# Substitutions in a minibinder directed at an EthD family reductase

The starting design is a helical minibinder of 78 residues, modelled against an EthD family reductase from Pseudomonadota (the target sequence may be a single domain of that protein).

Target sequence: MTEYGRNGEVIMFVTYQGNADSRFDRTYYVERHVPMLRRLFGPLGMTSAQAFFPPVTETGTIAICECRYQDEDALKACFTSAGMPGLAADVGNFTDIMPVQVRANRV

Starting binder sequence: MEKTADEFMEEQFKKIKHPRFAKVLKEHYSKISDEDKSIVYQVYGAYERALKKGLSDKELEKVVDKIIEKFEKYIKNR

The two are predicted to dock like this:
């Protein structure tokens, strides 16, 4: 019925909701976590991972990673891989926030 | 050959000394999509980090209670 999501690119936004006082080690995220993500998921079909730090005055999104996967099979391969538990557990090394994953389709 | 995420986590669940925490994770893990299992991995990581801090049993229990509360709220909202 739907024509989206069959063989197309899958985009996953990994978002962190917090405020200006939330513990979020930006240096660790950019220099350690995102490279780990690329290293583990790149060979499995994640085509890009890009980090963004929105401006935060009070409460809101303090970090985003836009992760693109070549297709659904690649996304599944990454999330079922042996590296996934360690990657997800690494989040505590830079923040206390539990990220929210938002899947999106290209329009 | 590396283990799958599921095989890795099955081994970790056997090592959890906290009965209620283990029950909560095992119960949700079998019902959660592969995309959403990352929440379980993060909660387990927080538990592992708490163990490494050398907390007393009482202090560890308080930390685990907070972890479970936060985890259950996330699961409920998904």
């Amino acid at each position: 019925m739907t024509e989206y999501g069959r063989n197309g690119e899958v985009i996953m936004f990994v978002t962190y909701q917090g405020n200006a006082d939330s513990r979020f080690d930006r240096t660790y995220y950019v220099e350690r976590h995102v490279p780990m993500l690329r290293r583990l998921f790149g060979p499995l079909g994640m085509t890009s991972a890009q980090a963004f730090f929105p401006p935060v005055t009070e409460t809101g999104t303090i970090a985003i990673c836009e992760c693109r996967y070549q297709d659904e099979d690649a996304l599944k391969a990454c999330f079922t891989s042996a590296g996934m538990p360690g990657l997800a557990a690494d989040v505590g090394n830079f923040t206390d926030i539990m990220p929210v994953q938002v899947r999106a389709n290209r329009v | 050959m590396e283990k799958t995420a599921d095989e890795f986590m099955e081994e970790q669940f056997k090592k959890i000394k906290h009965p209620r925490f283990a029950k909560v994770l095992k119960e949700h893990y079998s019902k959660i999509s592969d995309e959403d299992k990352s929440i379980v991995y993060q909660v387990y990581g927080a538990y592992e980090r708490a163990l490494k801090k050398g907390l007393s049993d009482k202090e560890l229990e308080k930390v685990v209670d907070k972890i479970i509360e936060k985890f259950e709220k996330y699961i409920k909202n998904r």

All structures and binding effects described here are computed, and none is an experimental observation.

Binder helix 1 rests against target T80 and P85. Binder helix 3 runs along the site, from a salt bridge between its E35 and target R103, past target M84, A88 and P99, to a hydrogen bond between its R49 and the backbone of target A89. Binder helix 4 covers target M98. Each round alters the working design, meaning the best one so far, and is compared with it.

## Round 1: A5L

As for A5L, the binder is predicted to end up binding far worse. Binder A5, in helix 1, lies against target T80 and P85 and forms a backbone hydrogen bond with T80. The leucine variant cannot be placed reliably on the target, so its contacts are unknown. Plausibly, such a close backbone approach leaves little room for a larger side chain.

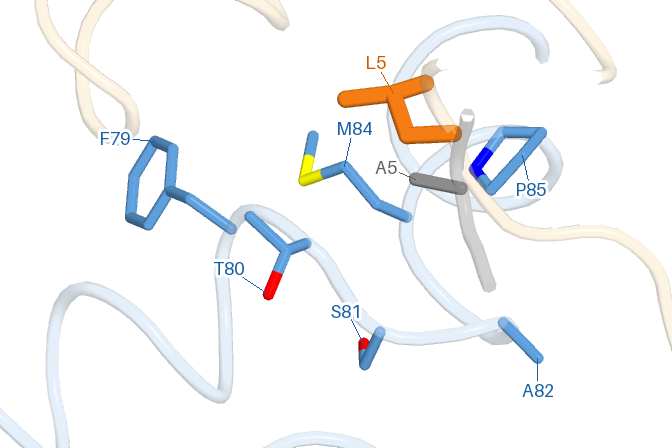
A5L near target T80 and P85, with the old side chain in gray, the new one in orange and target residues in blue. Dashes in these pictures mark polar contacts in a single prediction; the description keeps to bonds found in a majority of the models.

## Round 2: R49K/Y74Q

R49K/Y74Q weakens the predicted affinity for the target. Binder R49 hydrogen-bonds to the backbone of target A89 and touches G92, whereas lysine lies against N93, near the like charge of target R23. In helix 4, binder Y74 covers target M98, which glutamine only grazes. Either change could be responsible.

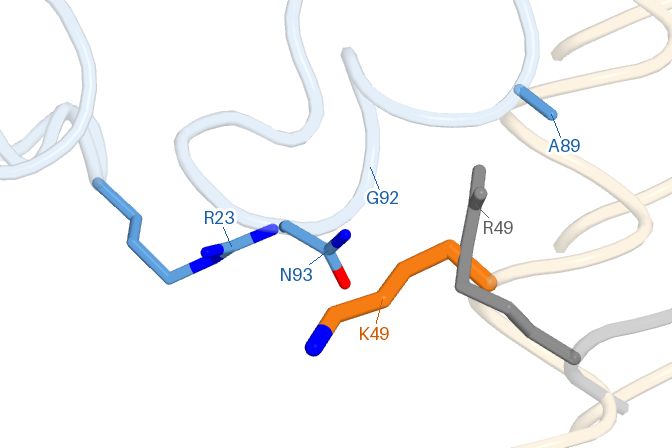
R49K with target R23, A89, G92 and N93.

## Round 3: Q42V/Y44A

If Q42V/Y44A is introduced, the computed verdict for binding is improvement. Binder Q42, in helix 3, sits between target A88 and P99. Valine keeps these contacts and adds target V91, and a hydrocarbon side chain probably suits this nonpolar patch better than an amide. Binder position 44 has no lasting target contact as tyrosine or alanine, although its contribution is not tested separately. Both substitutions enter the working design.

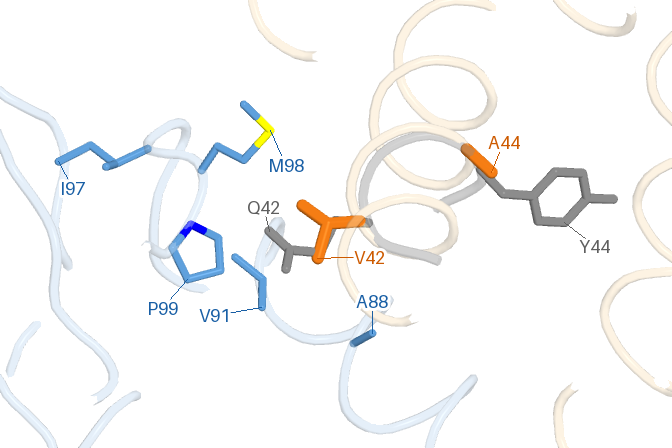
Q42V/Y44A with target A88, V91 and P99.

## Round 4: S38Q/I39V

Provided S38Q/I39V is present, the binder's modelled grip on the target stays about the same. In helix 3, glutamine keeps the hydrogen bond that binder S38 makes to target Q101 and the contact with M84, but leaves F79. Shortening binder I39 to valine retains target M98 and gives up P99. The changes may each be minor or may offset one another, and neither is kept.

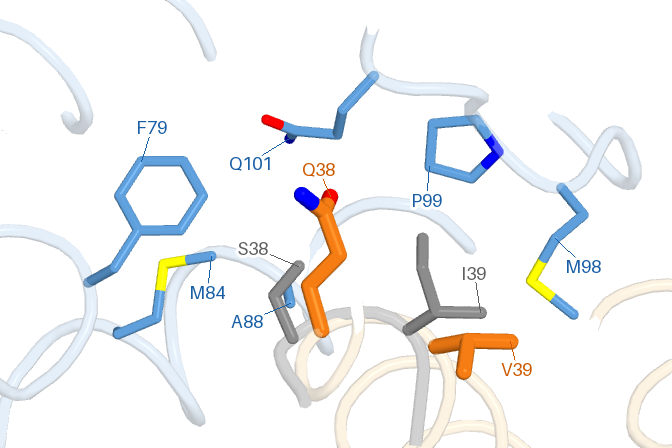
S38Q/I39V with target F79, M84, M98, P99 and Q101.

## Round 5: Y74M

Y74M renders the binder far less potent at binding the target, by prediction. In the working design, binder Y74 lies over target M98 and V100 and hydrogen-bonds to the backbone of Q101. Methionine offers neither a flat ring nor a hydroxyl, which may explain the loss, but the variant yields no dependable structure of the complex to show this.

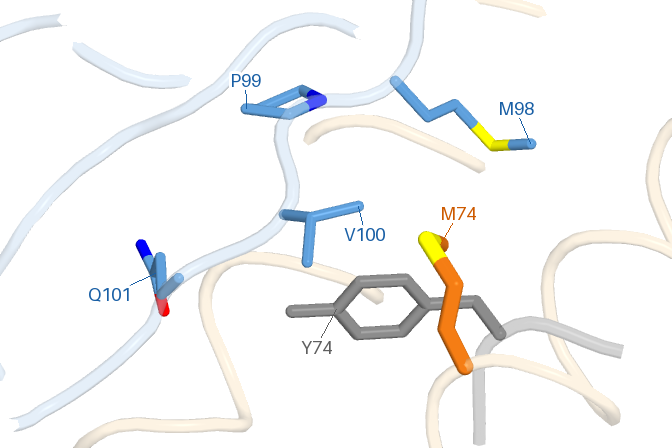
Y74M near target M98, V100 and Q101.

## Round 6: Y74F/R78K

Against the working design, Y74F/R78K loses on predicted affinity. Phenylalanine at binder position 74 preserves the contacts with target M98 and V100, but lacks the hydroxyl that bonds to the Q101 backbone. Binder R78, the last residue of the chain, also bonds to that backbone, while lysine finds no stable partner. These hydrogen bonds appear useful, though their shares cannot be separated.

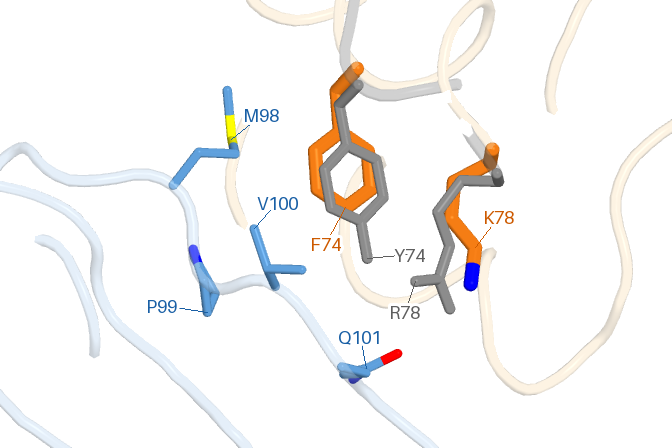
Y74F/R78K with target M98, V100 and Q101.

## Round 7: V42A

As for V42A, the model has the binder binding far worse. Binder V42 occupies the space among target A88, V91 and P99, whereas alanine only brushes A88 and A89. The likely cost is an unfilled nonpolar hollow in the middle of the interface, suggesting that this position needs bulk as well as hydrophobic character.

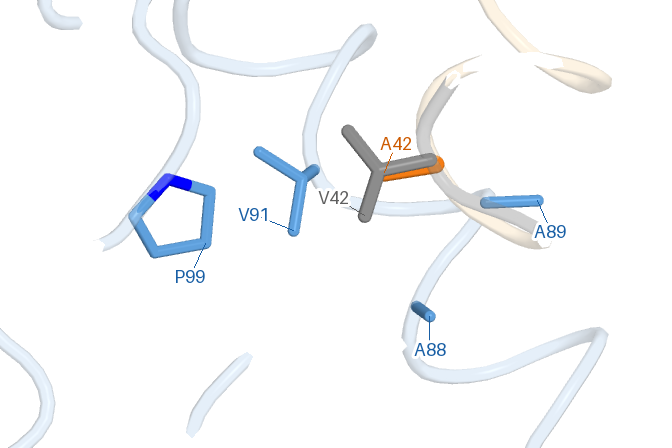
V42A with target A88, A89, V91 and P99.

## Round 8: I39T

I39T lowers the expected affinity for the target. Binder I39 touches target M98 and P99, and threonine reaches only M98. The similarly sized valine also loses P99 in round 4 without an overall penalty, albeit alongside S38Q. The trouble may therefore lie in placing a hydroxyl against a nonpolar surface.

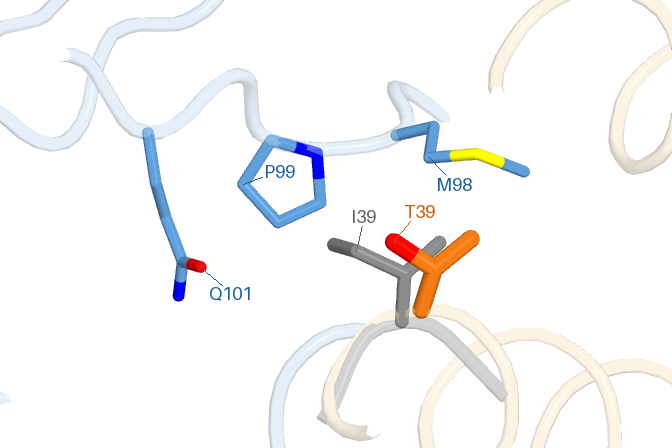
I39T with target M98 and P99.

## Round 9: V42I

If V42I is introduced, binding is predicted to improve. Isoleucine at binder position 42 keeps the contacts with target A88, V91 and P99 and extends to M98. Its extra carbon seems to fill the hollow more completely, in line with the loss seen for alanine. Elsewhere, binder R49 regains its bond to the target A89 backbone, which comes and goes between variants. V42I is carried forward.

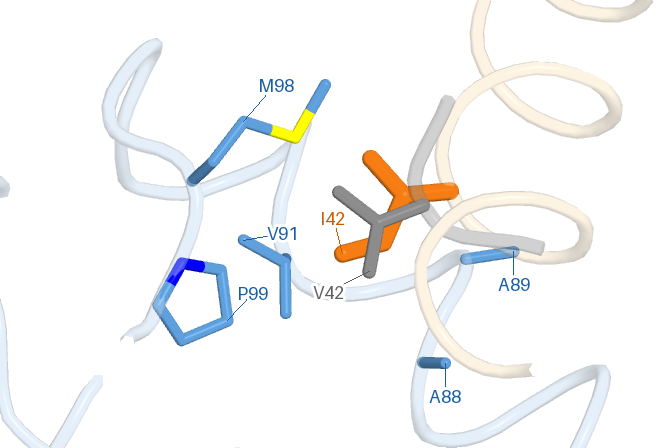
V42I with target A88, V91, M98 and P99.

## Round 10: K3E/I42F

Provided K3E/I42F is present, the binder's computed hold loosens greatly. Binder position 3, in the N-terminal loop, only skims target A82 with either charge. Phenylalanine at binder position 42 still meets target V91, M98 and P99 but loses A88, and binder E35 and K70 lose their hydrogen bonds to the target backbone. A rigid ring may fit the hollow poorly, although the charge reversal cannot be excluded as a cause.

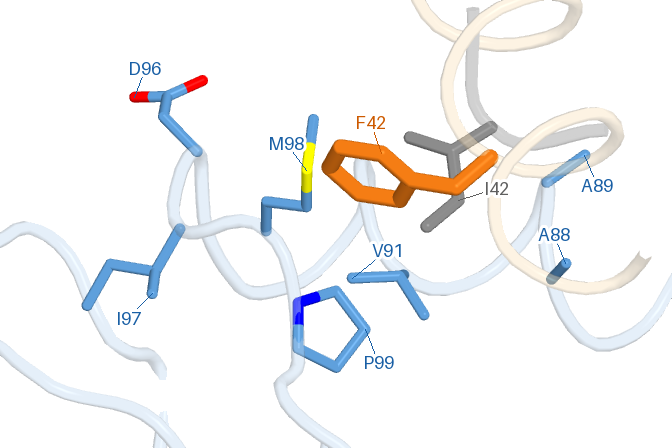
I42F with target A88, V91, M98 and P99.

## Round 11: I42K/G45A

I42K/G45A is expected to render the binder much less potent at binding the target. No trustworthy placement emerges, so any explanation rests on the earlier structure. Lysine would bring a charge into the nonpolar hollow that binder I42 fills. Alanine would add a methyl group one helical turn away, where binder G45 passes lightly by target A89. Either could disturb the seating of helix 3.

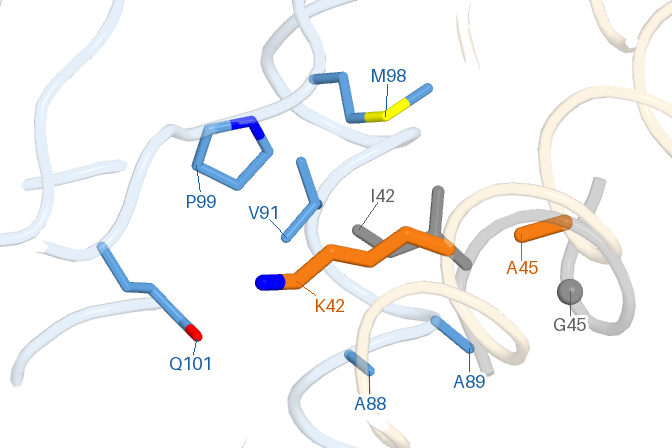
I42K/G45A near target A88, A89, V91, M98 and P99.

## Round 12: A5M/R49Y

Against the working design, A5M/R49Y loses heavily on modelled affinity. The binder shifts on the target. Methionine at binder position 5 meets target F79 and T80, but the P85 contact and the backbone bond to T80 are gone. Tyrosine at binder position 49 lies against target G92 and N93 without arginine's bond to A89. Crowding at position 5 would agree with round 1, but both ends of the interface change here.

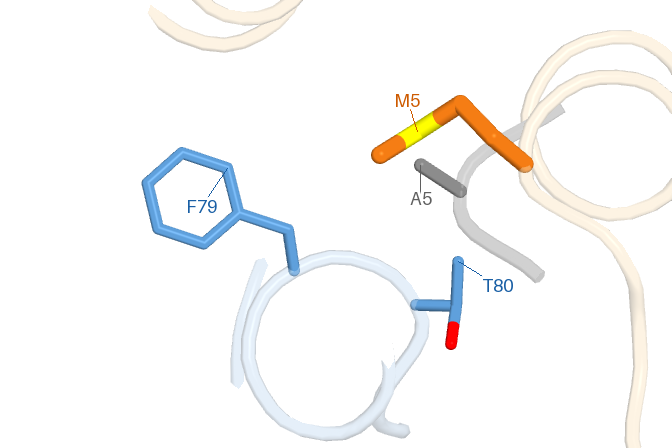
A5M with target F79 and T80, the old binder being laid onto the new pose.

## Round 13: A5V/E35T

As for A5V/E35T, predicted binding ends up far weaker. Valine at binder position 5 touches target T80 but loses both the backbone bond and the P85 contact. Threonine at binder position 35, in helix 3, stays beside target L75 and F79 and keeps a backbone bond to Q101, but gives up the salt bridge to R103. Neither substitution is isolated, although enlarging A5 again accompanies a large loss.

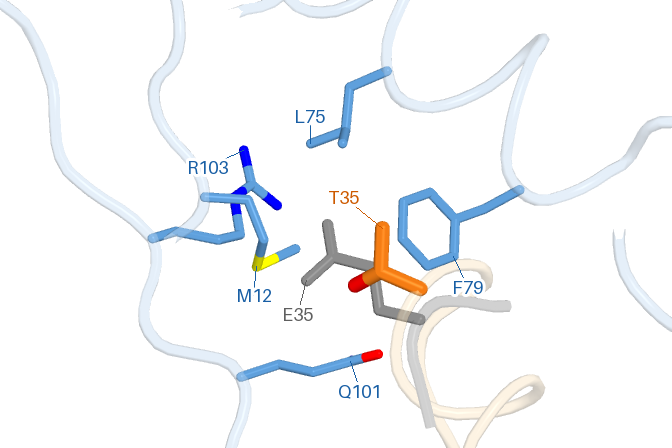
E35T with target M12, L75, F79, Q101 and R103.

## Round 14: T4V/F8Y

T4V/F8Y sharply weakens the computed affinity for the target. Binder T4 only grazes target T80, S81 and A82, while valine settles against A82. Binder position 8 contacts target P85 with either ring. Elsewhere, binder M9 loses target P85, binder I42 and K70 lose target M98, and other contacts form. The local changes do not readily explain so large a drop.

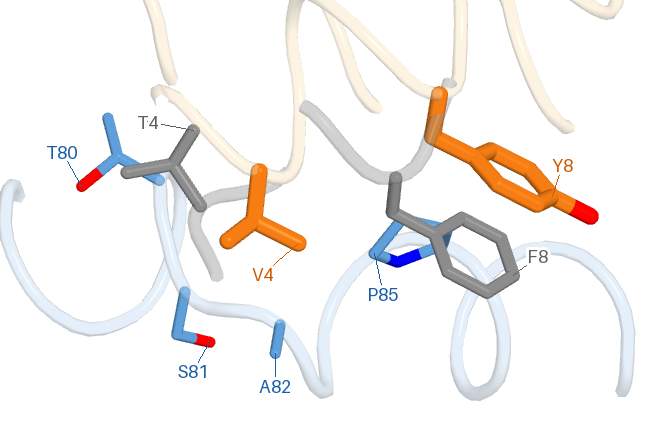
T4V/F8Y with target T80, S81, A82 and P85.

## Round 15: D34T

If D34T is introduced, the predicted verdict for binding is impairment. Binder D34, in the loop leading into helix 3, rests against target T80. Threonine contacts F79 instead, and the neighbouring binder E35 loses its backbone bond to target Q101. Aspartate often stabilizes the start of a helix, so the substitution may subtly reposition this end of helix 3.

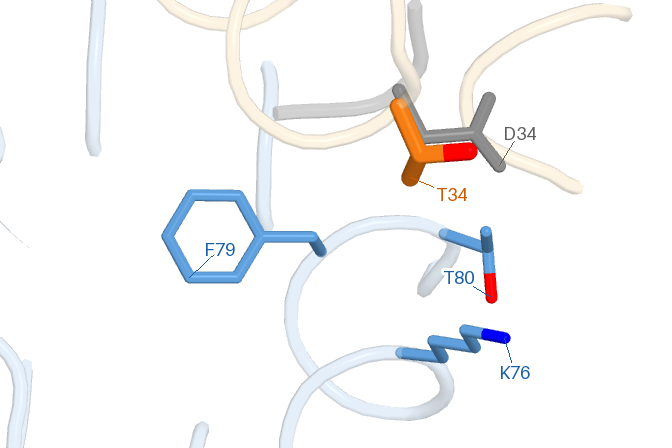
D34T with target F79 and T80.

## Round 16: E35I

Provided E35I is present, the binder's hold is expected to remain much as it is. Isoleucine at binder position 35 gives up the salt bridge to target R103 and the backbone bond to Q101, yet lies against M12, F79, Q101 and R103. Nonpolar contact apparently compensates, so the missing salt bridge alone is unlikely to explain round 13. The working design keeps E35.

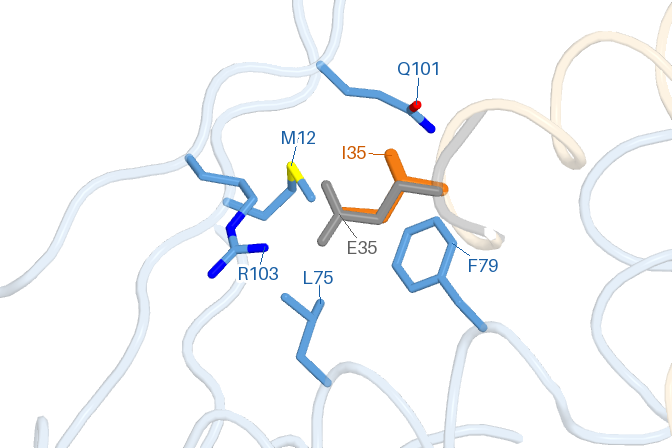
E35I with target M12, F79, Q101 and R103.

## Round 17: S38V

S38V renders the binder more potent at binding the target, according to the prediction. In the working design, binder S38 hydrogen-bonds to target Q101. Valine trades that bond for contact with target F79 and M84. Covering these hydrophobic side chains seems to be worth more than the polar interaction, which glutamine preserves in round 4 without an overall gain. S38V joins the working design.

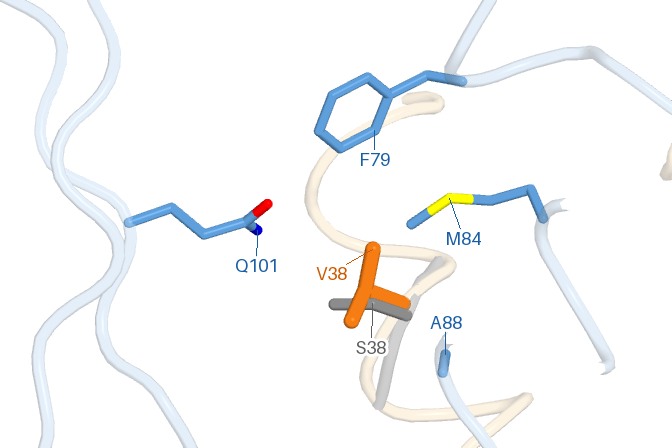
S38V with target F79, M84 and Q101.

## Round 18: Y41R/G45K

Against the working design, Y41R/G45K loses on computed affinity. Arginine at binder position 41 meets the same target residues as tyrosine (M84, P85 and A88), and lysine at binder position 45 reaches target A89. Both bring positive charge to a nonpolar surface, which may be unfavorable. Binder A5 also loses its backbone bond to target T80, and binder I42 its contact with target M98. Neither substitution can be singled out, and neither is kept.

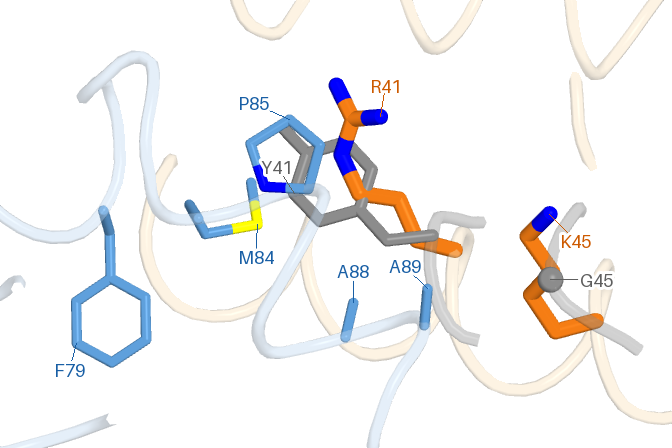
Y41R/G45K with target M84, P85, A88 and A89.

## The final design

The best design overall is that of round 17, which differs from the start by S38V/Q42I/Y44A. It is predicted to bind far better than the starting design, and its interface is modelled with confidence.

Final binder sequence: MEKTADEFMEEQFKKIKHPRFAKVLKEHYSKISDEDKVIVYIVAGAYERALKKGLSDKELEKVVDKIIEKFEKYIKNR

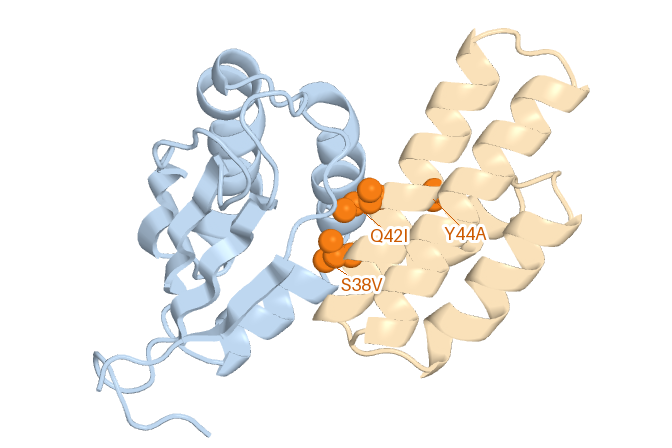
The whole final complex, with the target in pale blue, the binder in pale orange and the side chains that differ from the start as orange spheres.

## What the target asks of a binder

The predictions favor a nonpolar face on binder helix 3, with side chains matched to the available space. Position 42 does best with isoleucine, set among target A88, V91, M98 and P99. Alanine appears too small, and phenylalanine and lysine fare poorly, though each is tested only in a pair. Valine is favored at binder position 38, against target F79 and M84, and isoleucine over threonine at position 39, against target M98. Binder Y41 and G45 are best left without added charge.

Around this core, the predictions favor alanine at binder position 5, where the backbone meets target T80, since every variant with a larger residue there does far worse. They also support keeping binder D34 and Y74 and, on the weaker evidence of paired substitutions, T4, F8, R49 and R78. Binder position 35 accepts either glutamate or isoleucine beside target F79 and R103. The changes to avoid are added bulk at the close approach of helix 1, and cavities or polar groups against the target's hydrophobic patch.